Minibinder variants against chloroplastic ATP synthase subunit delta

The target was chloroplastic ATP synthase subunit delta from Florideophyceae.

Target sequence: MSSKTFIKQLSSPYAEALLNLAQESNTLVRVNEDVNLIYQVLSESEGLKIFLNNPLINIRSKKETLQQLFSGQISDSVLVFLLVLIDKKRIGYLLSILERYLELFNSLESLVIVKVISSIELTDLQQSNLIKQLKNMTGNNQIQLELSINSDLIAGFTIQIGSKVIDTSLSGQLKEIGYFLGSGAKYYN

Starting binder: NLADEEPKEGETPEEKRARLLRRADRLVREVRRLQASGEGEPDSAEDQEEDKDDELESILKYIRGEEEIDKNSSPSEFISKMDAYRRAWRRAQ

In silico complex, binder last:
Amino acid sequence: MSSKTFIKQLSSPYAEALLNLAQESNTLVRVNEDVNLIYQVLSESEGLKIFLNNPLINIRSKKETLQQLFSGQISDSVLVFLLVLIDKKRIGYLLSILERYLELFNSLESLVIVKVISSIELTDLQQSNLIKQLKNMTGNNQIQLELSINSDLIAGFTIQIGSKVIDTSLSGQLKEIGYFLGSGAKYYN
Amino acid sequence: NLADEEPKEGETPEEKRARLLRRADRLVREVRRLQASGEGEPDSAEDQEEDKDDELESILKYIRGEEEIDKNSSPSEFISKMDAYRRAWRRAQ
């Protein structure tokens, strides 16, 4: 039996619970930030990893250390999640749980940040229609627009889907939403 | 170096991470020093310390009971117990 497979099976229920909590409390963005912060700190601190995995250190010391480290720095819900992991003696799997959470979050594909840079301000109706078209195009249930205005644009606006990647497979579908562009959006075949 | 562990106004995420890393290093060293001096007795005796808080013990008891008979960790049940744990923890403050 692979120890990686066993750890992954133990990690999934906890990651799913955290994701469900973030969804029900509408805190997906904050919880994602907290998870990434904890993951980075844990990945860069061998001392902390060894400390949490050391069975010779009592539960109270581990809880007090995490409270002193993260209280006020992450949301209370995520801090309580860590404390529950200590109580259930699952804190040794924390990295695996956080990795699984990020996998679940990414596969959820429920929040796609779309940067829209336009030469003029989009109306509320235009924003709604854009979101609807982007949902159809990407298959995602949640689109968050980051709007900005750049009057130096020759074309009416540009659209960036995802945080840093423009998917060339979307070029044809961008033409379908081109009526939201304010600049000579004449599209042919 | 506690002054290096205080948040600054306008702190970037990278500065926050570095600050927390310094804090983590100090906290871990502190516990390791206590363990080396023999004050850190690391056995199951800590179970008795947690029995002092009735609400926390009740929550842990439910969690342990669910491990024996649960339907493999329903996400909504776990979330409900986390909420109850959070409430009990605040009251114990």

All structures and binding effects described here were computed rather than measured.

Computationally, the binder carrying W89Y in helix 3 bound comparably to the starting design, which remained the template. Tryptophan had rested against target Q67 and L83. Tyrosine found no stable partner in a shifted pose, suggesting that those contacts were dispensable.

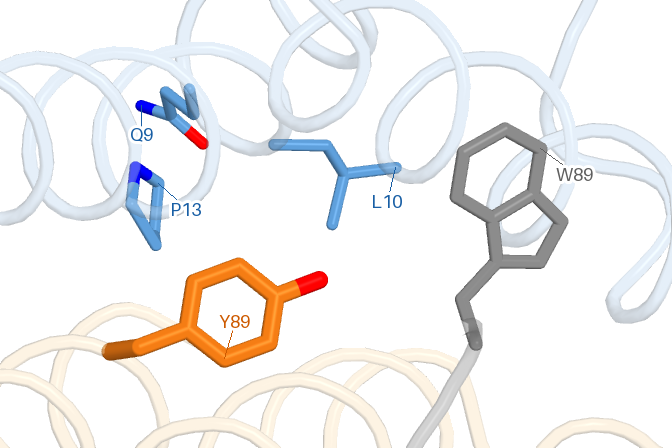
W89Y near target Q9, L10 and P13, with the old binder overlaid on the new pose (old side chain gray, new orange, target residues blue). These views use one predicted model apiece and draw its polar contacts as dashes; some don't hold up in repeat predictions, and the text doesn't count them.

The next candidate carried I63V in helix 2; predicted affinity matched the template's. Isoleucine had made no lasting contact, and valine only grazed target F6. The pose moved, bringing binder Q48, D54 and Y62 against target L56, K89 and F6, respectively, without evident benefit.

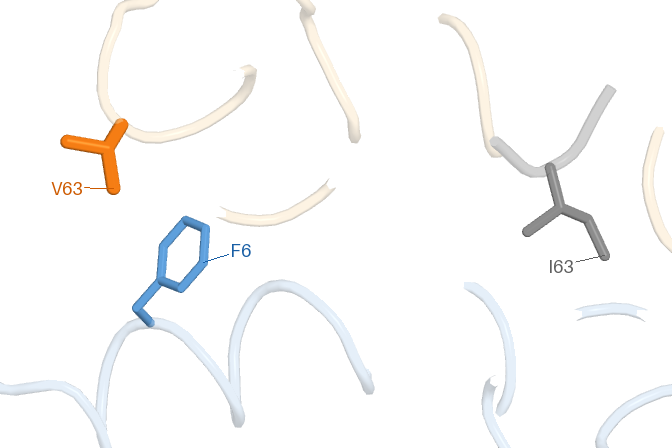
I63V beside target F6, with the old binder overlaid on the new pose.

With R17W in helix 1, binding was expected to decrease. Arginine had hydrogen-bonded to target Q40 and formed a salt bridge with E44. Neutral tryptophan cannot pair charges, a plausible cause, although its own placement was uncertain.

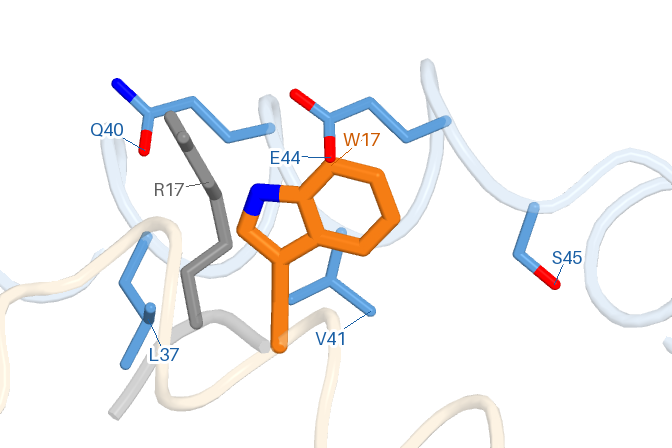
R17W overlaid on the earlier pose, with target Q40, V41 and E44.

The binder carrying the loop mutation D43A was predicted to bind more favorably and became the template. Aspartate had lacked a steady partner, whereas alanine lay against target L56 and N58 in a shifted pose, and binder D47 also reached N58. A small, uncharged side chain may have let the loop approach more closely.

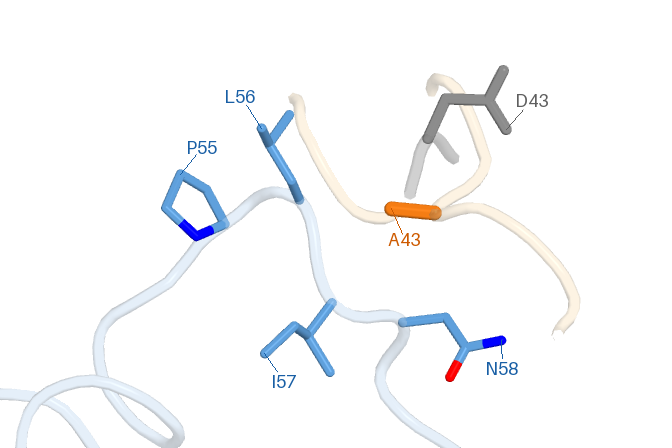
D43A with target P55, L56, I57 and N58.

R23L was placed in helix 1; modelled affinity decreased. Arginine had lain along target L69 and hydrogen-bonded to the backbone of Q68 and L69. Leucine could not be placed reliably, so a poor fit of its shorter, branched side chain was only a tentative explanation.

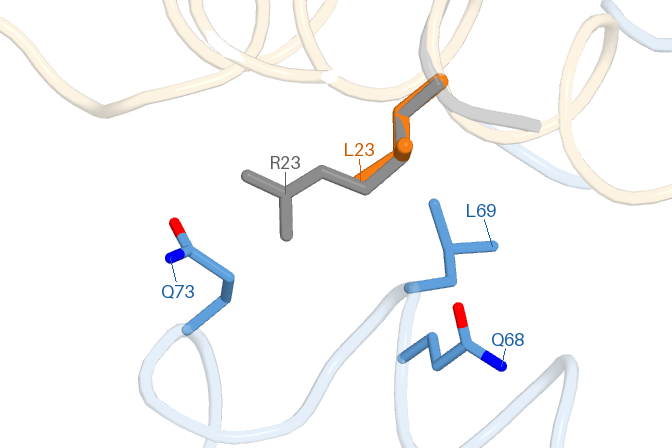
R23L with target Q68, L69 and Q73.

With R32Y in helix 1, binding was expected to increase, and the mutation was carried forward. Arginine had held no stable contact, while tyrosine settled against target F51 and I57, probably covering a hydrophobic patch with its ring. Binder V31 gained target I57, and binder V28 lost target G47.

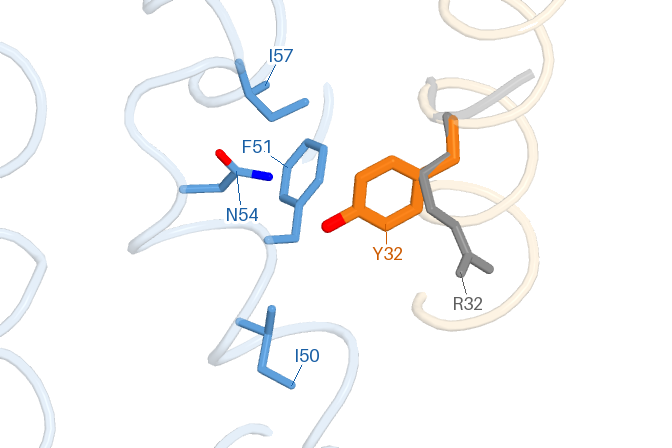
R32Y with target I50, F51, N54 and I57.

Computationally, the candidate with I79V in helix 3 bound much like the template, which was retained. Neither side chain engaged the target consistently in these models, so removing a methyl group presumably mattered little.

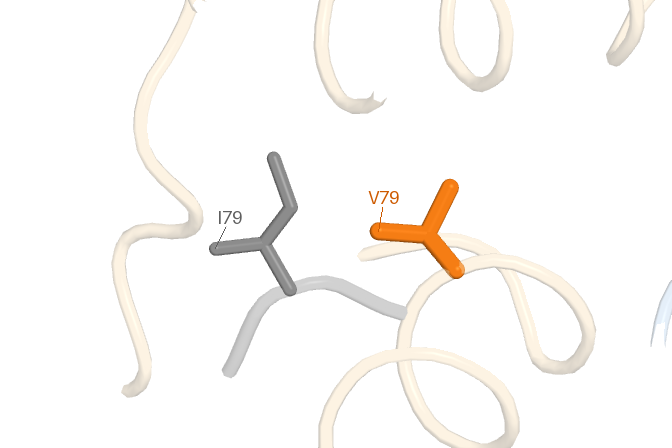
I79V, with the old binder overlaid on the new pose.

L2E altered the binder's N-terminal loop; predicted affinity stayed level, and the template stood. Neither leucine nor glutamate had a regular partner on the target.

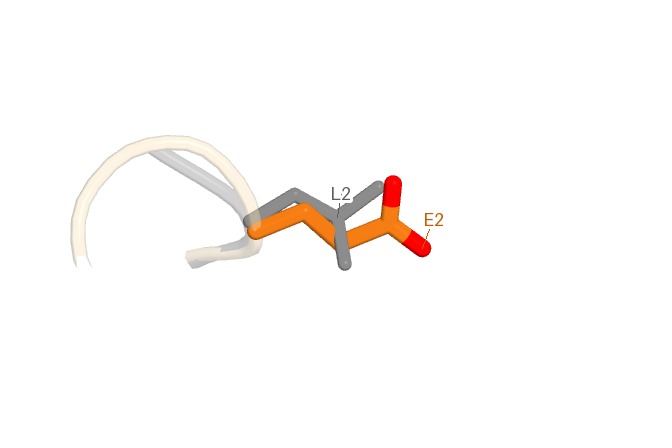
L2E, with no target residue close enough to draw.

With I63T in helix 2, binding was expected to match the template's. Isoleucine by now touched target M1 and Q9. The smaller, polar threonine kept only Q9, while the backbone of binder E46 gained a hydrogen bond to target K89. The mutation was not kept.

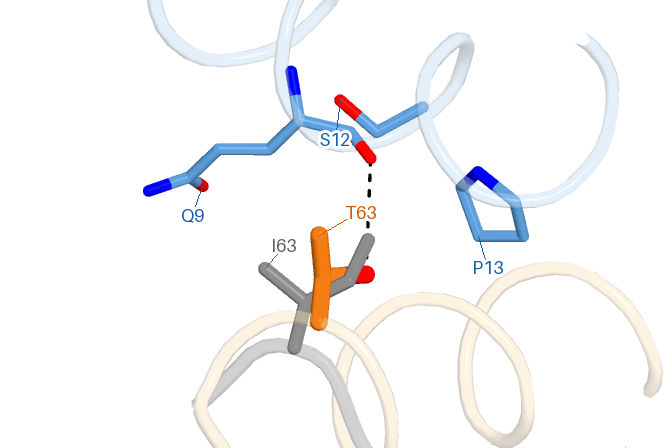
I63T near target Q9, S12 and P13, with the old binder overlaid on the new pose.

The binder carrying L20Q in helix 1 was computed to bind far less favorably than the template. Leucine had nestled among target L37, V41, L69, F70 and Q73. Glutamine made only a hydrogen bond to the L69 backbone, and binder K16 lost its packing and hydrogen bond with target Q73. A polar amide was probably ill suited to this largely hydrophobic pocket.

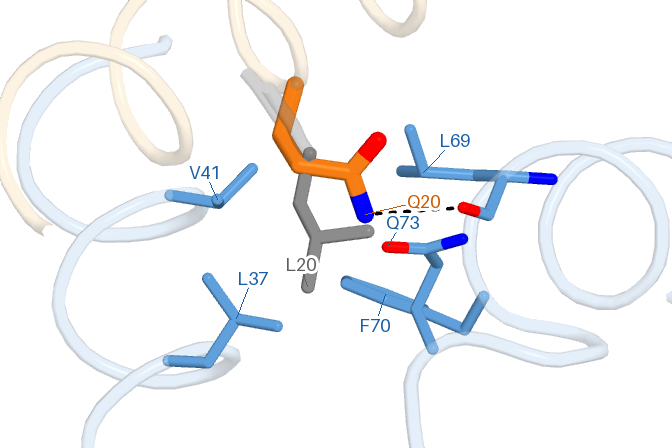
L20Q with target L37, V41, L69, F70 and Q73.

Y85F removed a hydroxyl from helix 3; modelled affinity was about the same, and tyrosine was retained. As the pose changed, the ring moved from target V80 to V84, and binder F78 left target F81 and V84. This helix seemed to tolerate several arrangements.

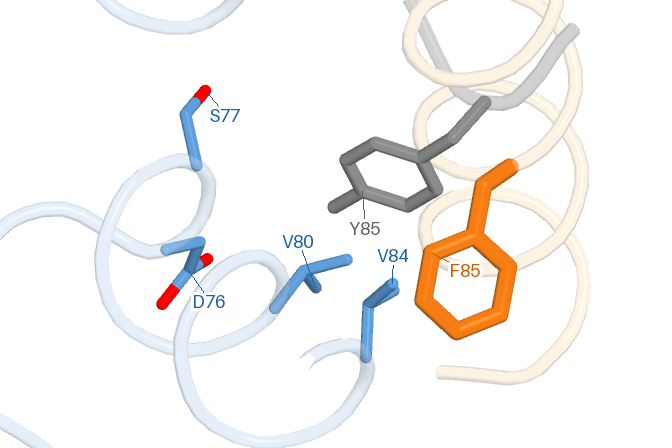
Y85F with target D76, S77, V80 and V84.

With I63L, binding was expected to stay level, leaving the template unchanged. Leucine kept target Q9 and traded M1 for F6, apparently an even exchange of nonpolar partners.

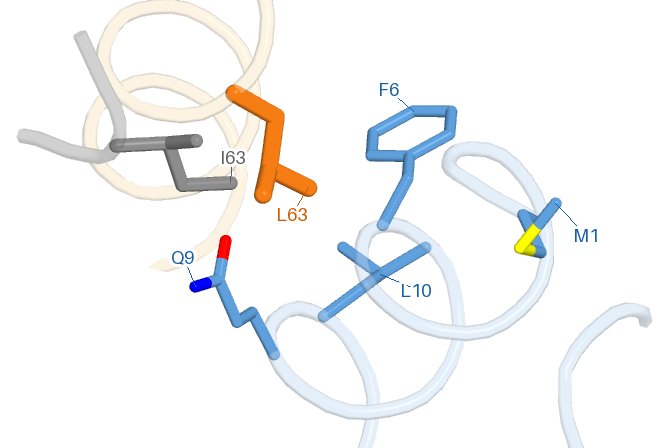
I63L with target M1, F6, Q9 and L10.

Computationally, the R23M candidate bound comparably to the template and was not adopted. Methionine stayed against target L69 without arginine's hydrogen bonds to the backbone, and binder Y85 gained contact with target D87. Taken with R23L, this suggested that a long, flexible side chain mattered more than those bonds.

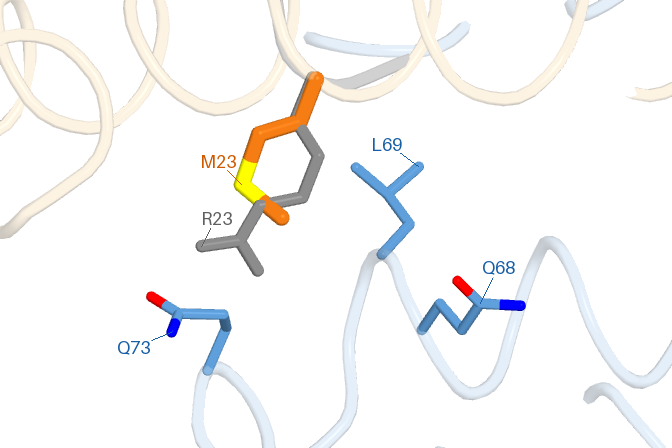
R23M with target Q68, L69 and Q73.

G40I added a side chain to the loop after helix 1; predicted affinity increased, making this the template. Glycine had made no stable contact, and isoleucine merely brushed target N58 and S61. However, binder A43 gained a backbone-to-backbone hydrogen bond with target L56, and the binder's E46 backbone bonded to target K89, though binder V31 lost target I57. The benefit may have come from restricting a flexible loop.

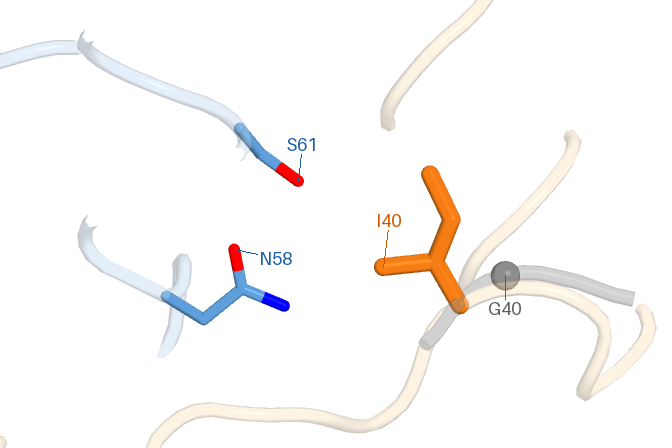
G40I with target N58 and S61.

With E55Q in the same loop, binding was expected to remain level, so glutamate stayed. It had lacked a steady partner, and glutamine only skimmed target Y93. In the shifted pose, binder D51 met target K89, binder E46 lost its bond to that lysine, and binder L20 left target F70.

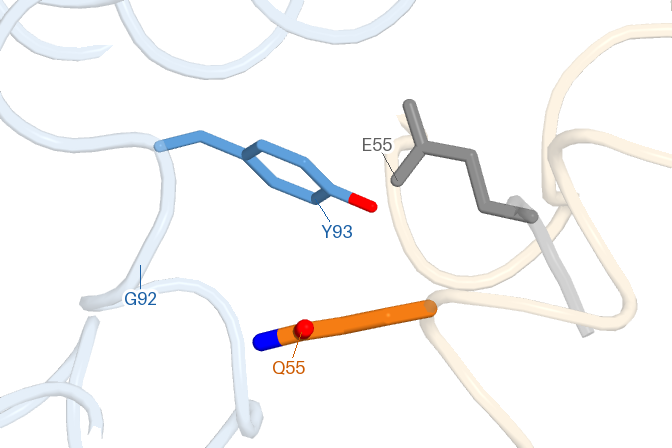
E55Q near target G92 and Y93, with the old binder overlaid on the new pose.

The binder carrying I63F was modelled to bind comparably to the template and was set aside. Isoleucine had only grazed target Q9, whereas phenylalanine lay against P13. Binder R23 lost its hydrogen bond to the target's L69 backbone. Extra bulk at position 63 appeared to offer no net advantage.

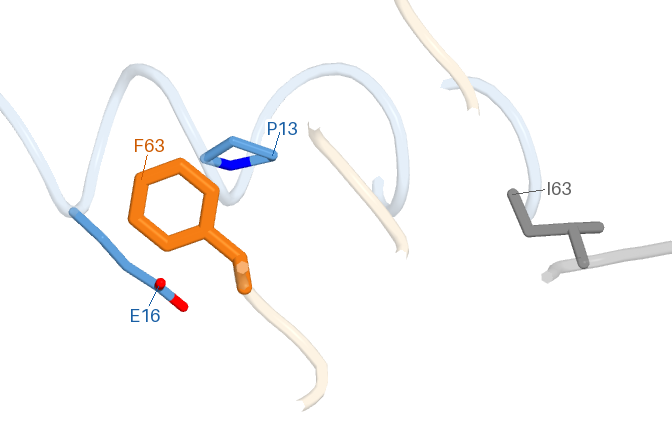
I63F near target P13 and E16, with the old binder overlaid on the new pose.

E66V was placed in helix 2; predicted affinity increased greatly, and the mutation was kept. Glutamate had made no lasting contact, while valine sat against target V80 and V84, a nonpolar surface likely to disfavor a carboxylate. The pose shifted, and binder F78 and Y85 gave up target V84 and V80, respectively. In the binder's loop, D47 reached target N58, E50 met target K89, and D51 formed a salt bridge with target K88, while E46 lost its bond to target K89.

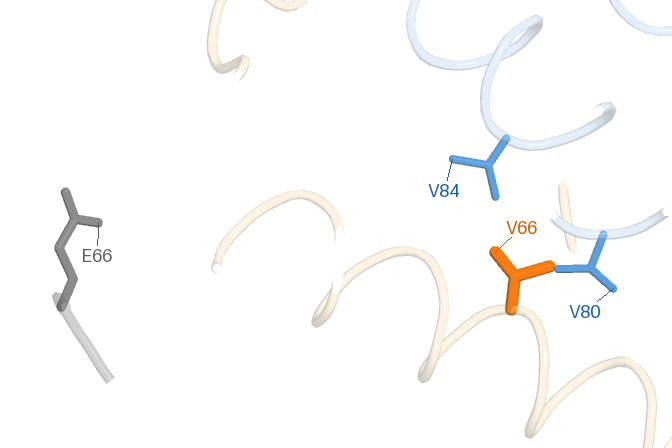
E66V near target V80 and V84, with the old binder overlaid on the new pose.

The best design overall combined R32Y, G40I, D43A and E66V. It was predicted to bind far better than the starting binder, through a confidently modelled interface.

Final sequence: NLADEEPKEGETPEEKRARLLRRADRLVREVYRLQASGEIEPASAEDQEEDKDDELESILKYIRGVEEIDKNSSPSEFISKMDAYRRAWRRAQ

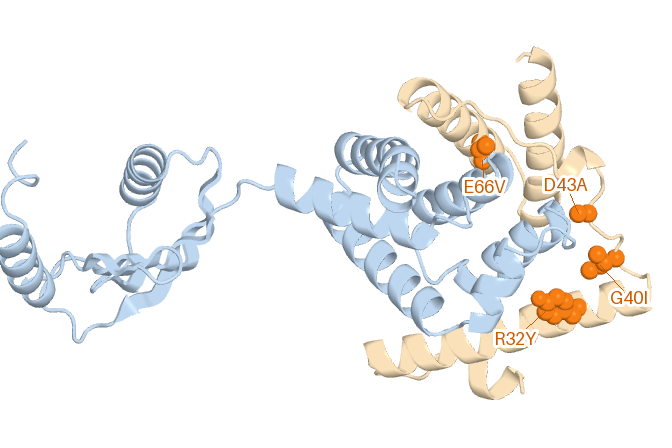
The final complex, with the target pale blue, the binder pale orange and the side chains differing from the start as orange spheres.

On binder helix 1, the predictions favored a hydrophobic L20 in the pocket around target L37, V41 and L69, a positive R17 beside target E44, and an aromatic Y32 over target F51 and I57. Position 23 appeared to need a long, flexible side chain against target L69. In the loop, they favored a small, neutral A43 beside target L56 and N58, and isoleucine over glycine at 40. The binder's acidic E50, D51 and D54 paired with target K88 or R90 in the final model, although none was varied.

On helix 2, the predictions favored a nonpolar V66 against target V80 and V84. Substitutions at binder positions 63, 79, 85 and 89 made little difference, but all preceded the final shift in pose. The changes to avoid, by these predictions, were a bulky neutral ring at 17, a shorter branched side chain at 23 and, above all, a polar residue at 20.